The target is a DUF3768 domain-containing protein from the Rhizobium/Agrobacterium group.

Target sequence: MEKVVDPKIFRIRYLNDELRTEGSCRNGRVVAAGRLAQEHEKIGAVAAAVAAFDEWSDGDDPYGEHDFGKLDVDGEAVIWKIDYFSLDELHGSDHPEDPNVTVRILTLMFAEDY

Starting antibody Fv, numbered sequentially along each chain: VH: QVQLQESGPGLVAPSQSLSITCTVSGFSLTVLDVNWVRQPPGKGLEWLGMITLIGYFYYNSALKSRLSISKDNSKSQVFLKMNSLHTDDTARYYCARGPIRDLEYWGQGTTLTVSS VL: DIVLTQSPASLSASVGETVTITCRASGNINGQLAWYQQKQGKSPQLLVYSASKLADGVPSRFSGSGSGTQYSLKINSLQPEDFGSYYCQHEFRNLYTFGGGTKLEIK

The predicted pose of the binder on its target:
């Protein structure tokens, strides 16, 4: 079963993994949402656990983009996801493979908020 | 308790503009995306677009030129606006939300009739 | 862009029968397919996600299956409340598409 629908998937995965594991990339940002955004002392541990995430499944990662995952961090369920936006517009990016024209946002949150 | 409820004008003349409001409760618009879907009488479901928790949006490419989706997080409201209405835009309009990749919660929908 | 083609467009069956509805994708969607039930005059309700996983509260007589481009929803031992319309749906990069629907009517 092929996981790749878009021929540019390797580049997208690489950029997503860079943002997730390094905490930054060109035009990339990491944000916390919901309760996690208010519990500043926990954000570092959550980000570190998400950076170490490697439990890919067809259900959560059907295309191999590495753009979503779920995990437990210190007894609390966390989700993370990456979305792609245009640089200067409030729209989705037509070119998620190109970091020069795409804002890539990794959002961290407790699963209870999701 | 997660709830979504649509409200709109009901009847609108062709070439006019539509504004439909989705009022949500039981979740925050700062953590979840909201989608708009419509259904013409006797026909199937058509996805219109969505607004993300960050406030950026995606549109059905066939309707992109006529659609605008926005939200007010503090009022728990999402807005769908459509310009240049045609009689083909007559449909029931729904808002719906996640989780990722599917739509678990739907409003009851509101009917828009576009007629002279 | 992925196009979902459902078949049949309509189907008549009796209570107690087993029916199968299909959804064909124009390209490989790797199991990322949901099924919805819509009763007359009501909002759609999620039945199946990720091709084969039942949403909470959905009876076990419903099952989803498939891979690649071919997917099916099977309803064992139809009940009176199962009649209505059924839709498949796919999502890719926050873009959603629905199949054309299958109307299931009582014979």
């Amino acid at each position: 079963m092929e996981k790749v629908v878009d021929p540019k998937i390797f580049r997208i995965r690489y950029l997503n993994d860079e943002l997730r594991t390094e905490g930054s990339c060109r035009n990339g940002r990491v944000v916390a949402a919901g309760r996690l955004a208010q519990e500043h002392e926990k954000i570092g541990a959550v980000a570190a656990a998400v950076a170490a995430f490697d439990e890919w499944s067809d259900g959560d990662d059907p295309y191999g983009e590495h753009d979503f995952g779920k995990l437990d961090v210190d007894g609390e369920a966390v989700i993370w996801k990456i979305d792609y936006f245009s640089l200067d517009e409030l729209h989705g990016s037509d070119h998620p493979e190109d970091p020069n024209v795409t804002v890539r946002i990794l959002t961290l949150m407790f699963a209870e908020d999701y | 308790q997660v709830q979504l409820q649509e409200s709109g004008p009901g009847l609108v003349a062709p070439s006019q503009s539509l504004s439909i409001t989705c009022t949500v409760s039981g979740f925050s618009l700062t953590v979840l995306d909201v989608n708009w879907v419509r259904q013409p009488p006797g026909k199937g479901l058509e996805w219109l677009g969505m607004i993300t928790l960050i406030g950026y949006f995606y549109y059905n490419s066939a309707l992109k030129s006529r659609l605008s989706i926005s939200k007010d997080n503090s009022k728990s409201q999402v807005f769908l606006k459509m310009n240049s209405l045609h009689t083909d835009d007559t449909a029931r309009y729904y808002c719906a939300r996640g989780p990722i990749r599917d739509l678990e919660y739907w409003g009851q929908g509101t009917t828009l009739t576009v007629s002279s | 862009d992925i196009v979902l083609t459902q078949s049949p467009a309509s189907l008549s069956a009796s209570v107690g029968e087993t029916v199968t509805i299909t959804c064909r994708a124009s390209g490989n969607i790797n199991g990322q397919l949901a099924w919805y039930q819509q009763k007359q005059g009501k909002s759609p309700q999620l039945l199946v996600y990720s091709a084969s996983k039942l949403a909470d509260g959905v009876p076990s007589r419903f099952s989803g299956s498939g891979s690649g481009t071919q997917y099916s929803l099977k309803i064992n031992s139809l009940q009176p409340e199962d009649f209505g319309s059924y839709y498949c749906q796919h999502e890719f990069r926050n873009l959603y598409t629905f199949g054309g629907g299958t109307k299931l009517e009582i014979k």

All structures and outcomes here are computed predictions, untested by experiment.

## Variant 1

Problem: Which way does heavy T52I + heavy Y56D + light R93N move predicted binding?

Solution: Sharply downward. In the starting design, heavy T52 and Y56 rest against target F85, while light R93 forms a salt bridge with target E65. Losing an aromatic ring and that charge pair could be costly, but the variant has no reliable pose to show which matters.

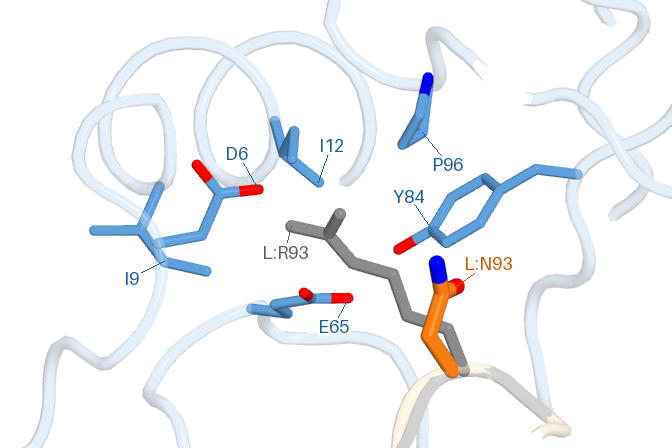
Light R93N, overlaid on the earlier pose near target E65, Y84 and P96, with the old side chain gray, the new one orange and target residues blue. Dashes in these pictures mark polar contacts in a single prediction; the text goes by what most predictions agree on, which may be fewer bonds.

## Variant 2

Problem: Is heavy V31T + heavy Y56R + heavy F57I a predicted upgrade or downgrade?

Solution: A large downgrade. Originally, heavy V31 touches target A33 and D113, heavy Y56 covers target F85 and L90, and heavy F57 makes backbone hydrogen bonds with target L90 and G92. Arginine may suit the greasy F85 patch poorly, though the new pose is too uncertain to tell.

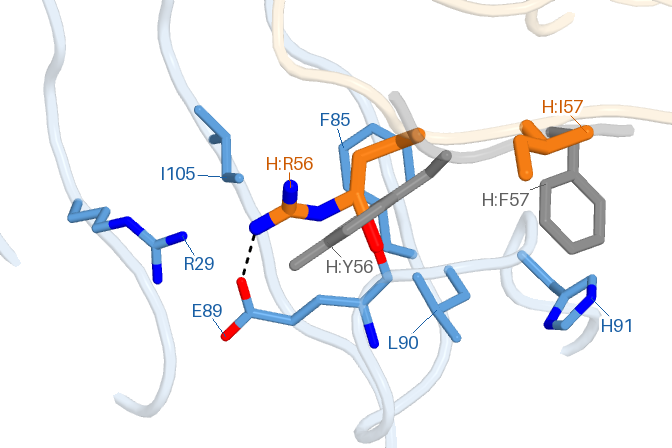
Heavy Y56R and F57I near target F85, L90 and H91.

## Variant 3

Problem: Does heavy T52L + heavy P99K favour binding or disfavour it?

Solution: It strongly favours predicted binding, and this variant becomes the running best. Heavy L52 keeps threonine's contact with target F85 and also reaches target D83, while heavy 99 only grazes target Y114 either way. Heavy Y56 gains a hydrogen bond to target R29, though heavy D33 loses its salt bridge to target K81. Fuller packing by leucine is a plausible cause, but neither mutation is tested alone.

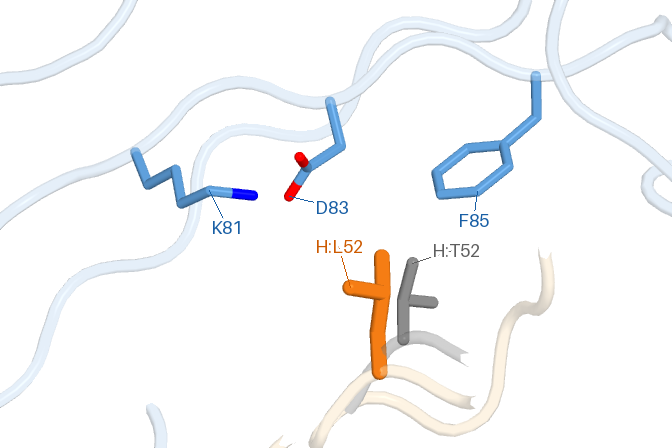
Heavy T52L beside target K81, D83 and F85.

## Variant 4

Problem: Does light I29F + light F92R gain or lose affinity compared with the running best?

Solution: It gains predicted affinity, and both mutations carry forward. Light 29 keeps its backbone hydrogen bond to target Y63. Light R92 lies against that tyrosine as phenylalanine did, and adds a salt bridge to target E65. Arginine's long stem and charged tip seem to suit this aromatic-and-acidic corner, although light F29 may also contribute.

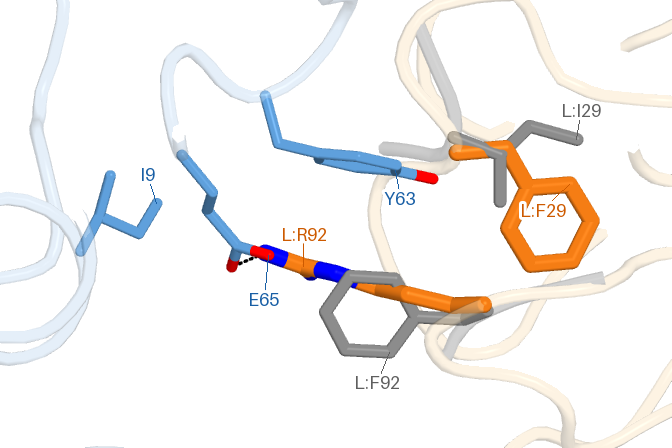
Light F92R and I29F near target Y63 and E65.

## Variant 5

Problem: In which direction does light N30W + light H90V shift binding?

Solution: Predicted binding hardly moves, so the running best stands. Light W30 gives up asparagine's hydrogen bond to the target P62 backbone, but keeps touching target Y63 and reaches target K3. Light V90 drops an already faint contact with target Y63. New packing may offset the losses.

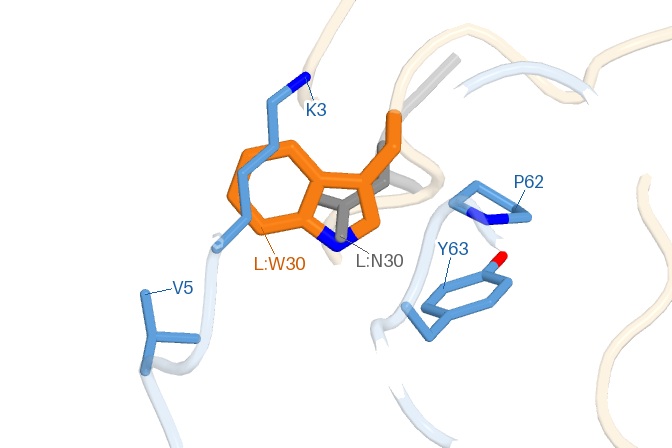
Light N30W among target K3, P62 and Y63.

## Variant 6

Problem: Is heavy V31L + heavy F57A an upgrade or a downgrade?

Solution: A sideways move in the prediction, and it is not kept. Heavy L31 holds target D113 but loses target M109. Heavy A57 loses the backbone hydrogen bond to target G92, while heavy Y59 picks up target H91 and heavy K64 pairs with target D94. The ring at heavy 57 looks dispensable.

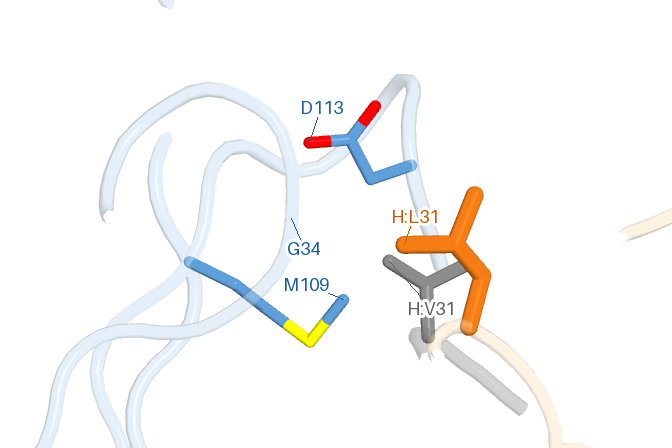
Heavy V31L near target M109 and D113.

## Variant 7

Problem: Is binding favoured or disfavoured by heavy Y56N + heavy R101M?

Solution: Disfavoured, the prediction says. Heavy N56 still touches target F85 and hydrogen-bonds to target E89, but misses the tyrosine's other partners, target R29 and I105. Heavy M101 meets target P62 as arginine did. The shorter reach at heavy 56 is one suspect, the lost charge another.

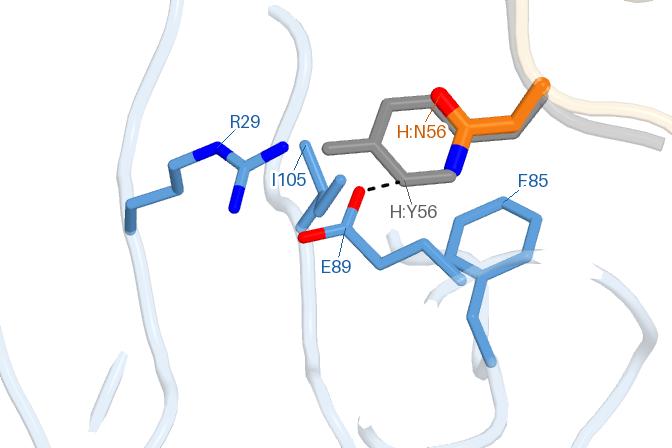
Heavy Y56N with target R29, F85, E89 and I105.

## Variant 8

Problem: Does heavy V31L + heavy F57A + light N30Y gain or lose affinity?

Solution: Neither; predicted affinity is roughly conserved, and the running best stays. This is variant 6 plus light Y30, which lies against target P62 and Y63 without asparagine's hydrogen bond. That exchange appears to make little difference.

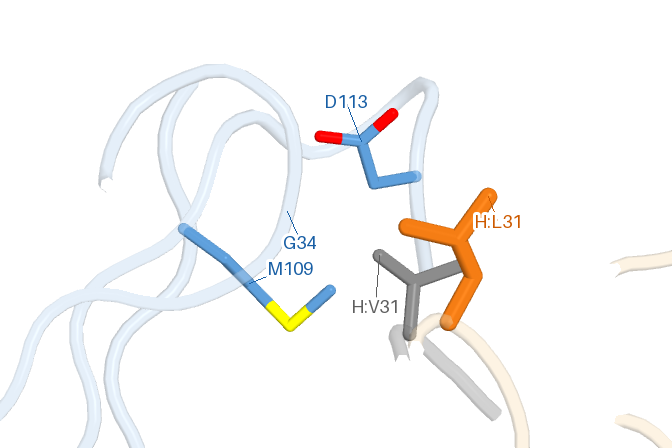
Heavy V31L alongside target G34, M109 and D113.

## Variant 9

Problem: Which way does binding go with heavy Y58P + heavy I100L + light R92K?

Solution: Steeply downward in the prediction. Heavy P58 loses tyrosine's hydrogen bond to the target Y84 backbone and its packing on target F85 and G92. Heavy L100 keeps target F68 but loses K81 and Y114. Light K92, though still positive, no longer pairs with target E65. Any of these could explain the drop.

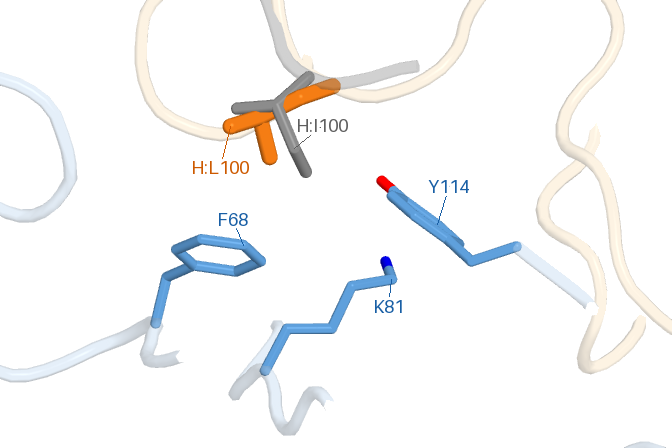
Heavy I100L near target F68, K81 and Y114.

## Variant 10

Problem: Upgrade or downgrade: heavy R101D + light N30T?

Solution: A predicted downgrade. Heavy D101 loses arginine's contact with target P62, while light T30 keeps hydrogen bonding to that residue's backbone and adds target D58. A negative charge may be unwelcome near this acidic target loop, though the pair is not separated.

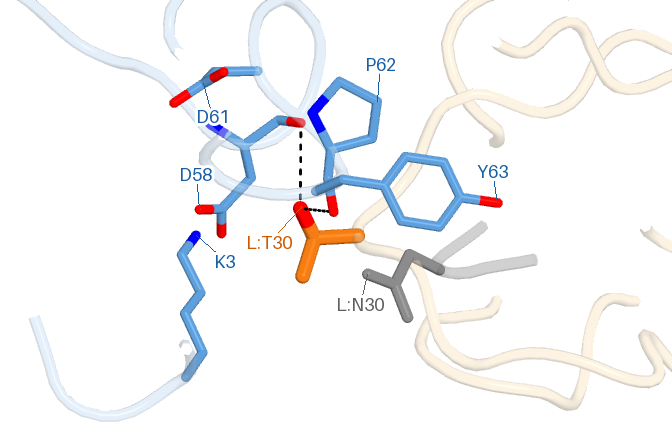
Light N30T beside target D58, P62 and Y63.

## Variant 11

Problem: Does heavy I100T + light Q32R favour or disfavour binding?

Solution: It strongly disfavours predicted binding. Heavy T100 keeps target Y114 but lets go of F68 and K81. Light R32 keeps target P62 but loses Y63. Both surrender an aromatic partner, and small, polar threonine probably covers its site less well than isoleucine.

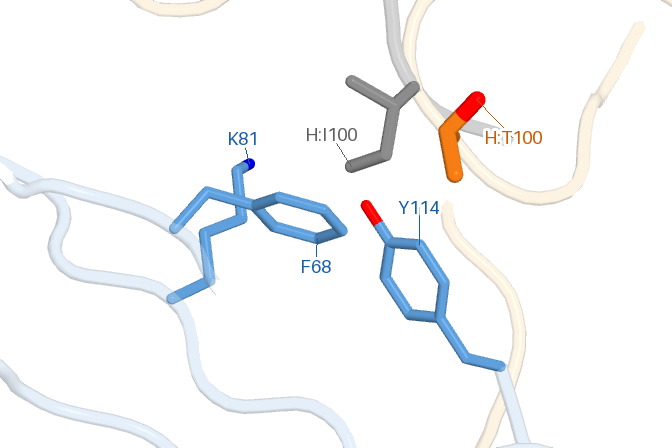
Heavy I100T with target F68, K81 and Y114.

## Variant 12

Problem: Is affinity gained or lost with heavy Y59I + light N94K?

Solution: Much predicted affinity is lost. Heavy I59 gives up only a glancing contact with target L90. Light N94 hydrogen-bonds to both target K81 and D83, whereas lysine pairs with the aspartate but puts two positive charges close together. A neutral amide likely suits these oppositely charged neighbours better.

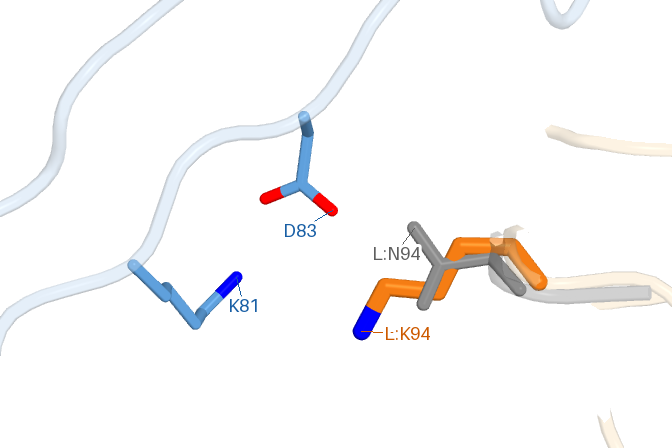
Light N94K next to target K81 and D83.

## Variant 13

Problem: In which direction does heavy V31R + light Q32M + light R93L take binding?

Solution: Far downward, as modelled. Heavy R31 gains a salt bridge to target D113 and a hydrogen bond to the target E112 backbone, but leaves target M109. Light M32 loses target Y63, and light L93 loses target P96 and the salt bridge to target E65. The losses apparently outweigh the new polar contacts.

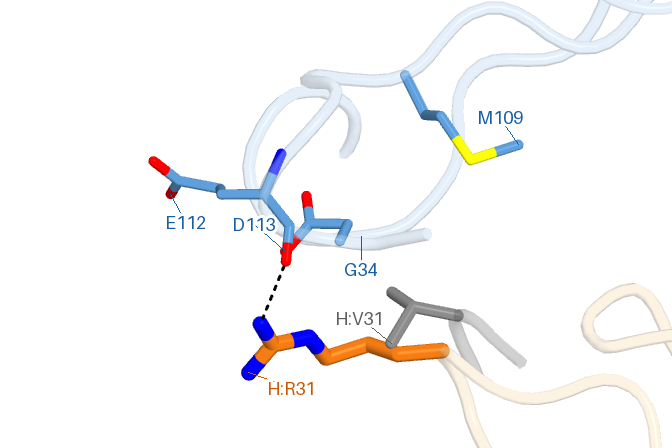
Heavy V31R near target M109, E112 and D113.

## Variant 14

Problem: Is heavy L32K + heavy F57A + light N30Y an upgrade or a downgrade?

Solution: A predicted upgrade, and the new running best. Heavy L32 has no lasting target contact, but lysine hydrogen-bonds to the backbone of target D113 and Y114 and lies along the latter. Heavy A57 and light Y30 behave much as in the neutral variant 8. That points to the lysine, whose charge should suit the target's acidic tail, although variant 8 also differs at heavy 31.

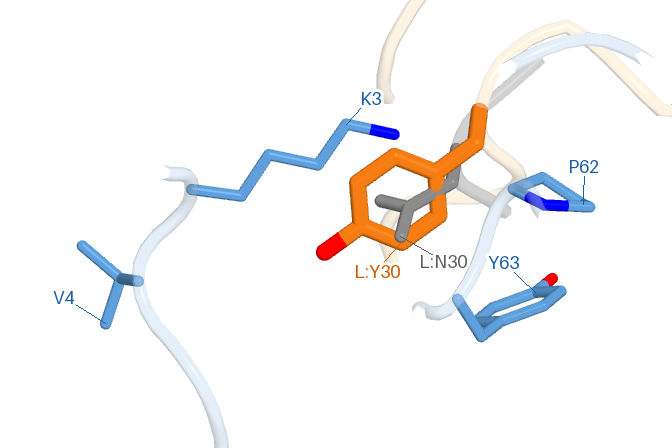
Light N30Y beside target P62 and Y63.

## Variant 15

Problem: Does heavy Y56I + light N28I + light R92M favour binding or disfavour it?

Solution: It strongly disfavours predicted binding. Heavy I56 still touches target F85, but loses target I105 and the hydrogen bonds to target R29 and E89. Light M92 keeps target Y63 without the E65 salt bridge, and light 28 remains peripheral. Greasy replacements seem unable to cover for the lost polar tips.

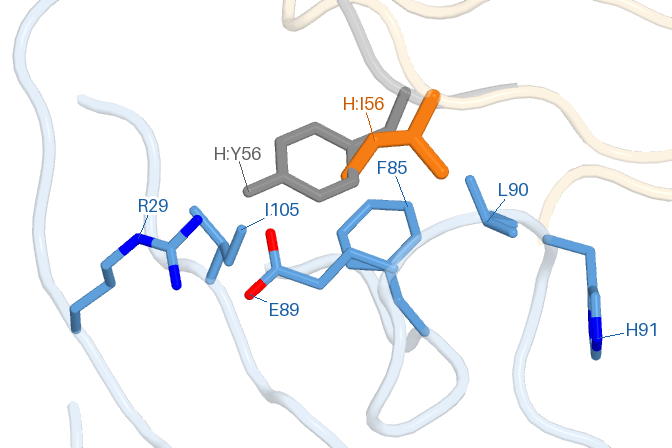
Heavy Y56I among target R29, F85, E89 and I105.

## What the target wants

Variant 14 is the overall best, predicted to bind far better than the start. It carries heavy L32K + T52L + F57A + P99K and light I29F + N30Y + F92R.

Final sequence: VH: QVQLQESGPGLVAPSQSLSITCTVSGFSLTVKDVNWVRQPPGKGLEWLGMILLIGYAYYNSALKSRLSISKDNSKSQVFLKMNSLHTDDTARYYCARGKIRDLEYWGQGTTLTVSS VL: DIVLTQSPASLSASVGETVTITCRASGNFYGQLAWYQQKQGKSPQLLVYSASKLADGVPSRFSGSGSGTQYSLKINSLQPEDFGSYYCQHERRNLYTFGGGTKLEIK

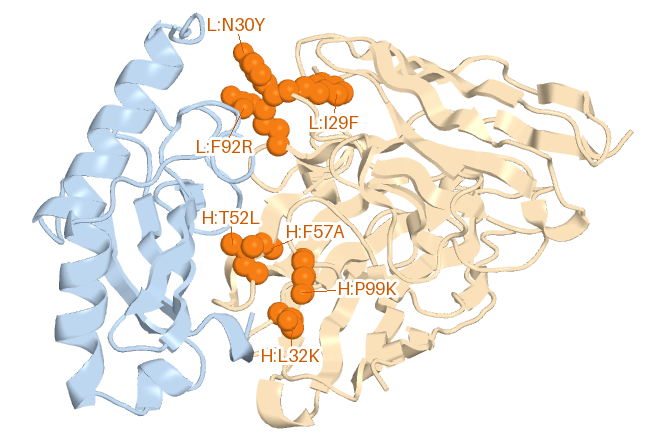
The final complex, with the target pale blue, the binder pale orange and side chains that differ from the start as orange spheres.

Mutations came in groups, so each position's role is inferred. Around target F85, the predictions favour leucine at heavy 52, isoleucine at heavy 54 and tyrosines at heavy 56 and 58, which both pack and hydrogen-bond. Near target Y114, they favour lysine at heavy 32 and isoleucine at heavy 100, which also covers target F68.

On the light chain, they favour arginines at 92 and 93 for target E65, and a neutral asparagine at 94 for target K81 and D83. Heavy 57 and light 30 appear more forgiving.

The predictions argue against replacing heavy Y56, Y58 or I100, swapping out either of those light-chain arginines, putting an acid at heavy 101, or placing a positive charge at light 94 beside target K81.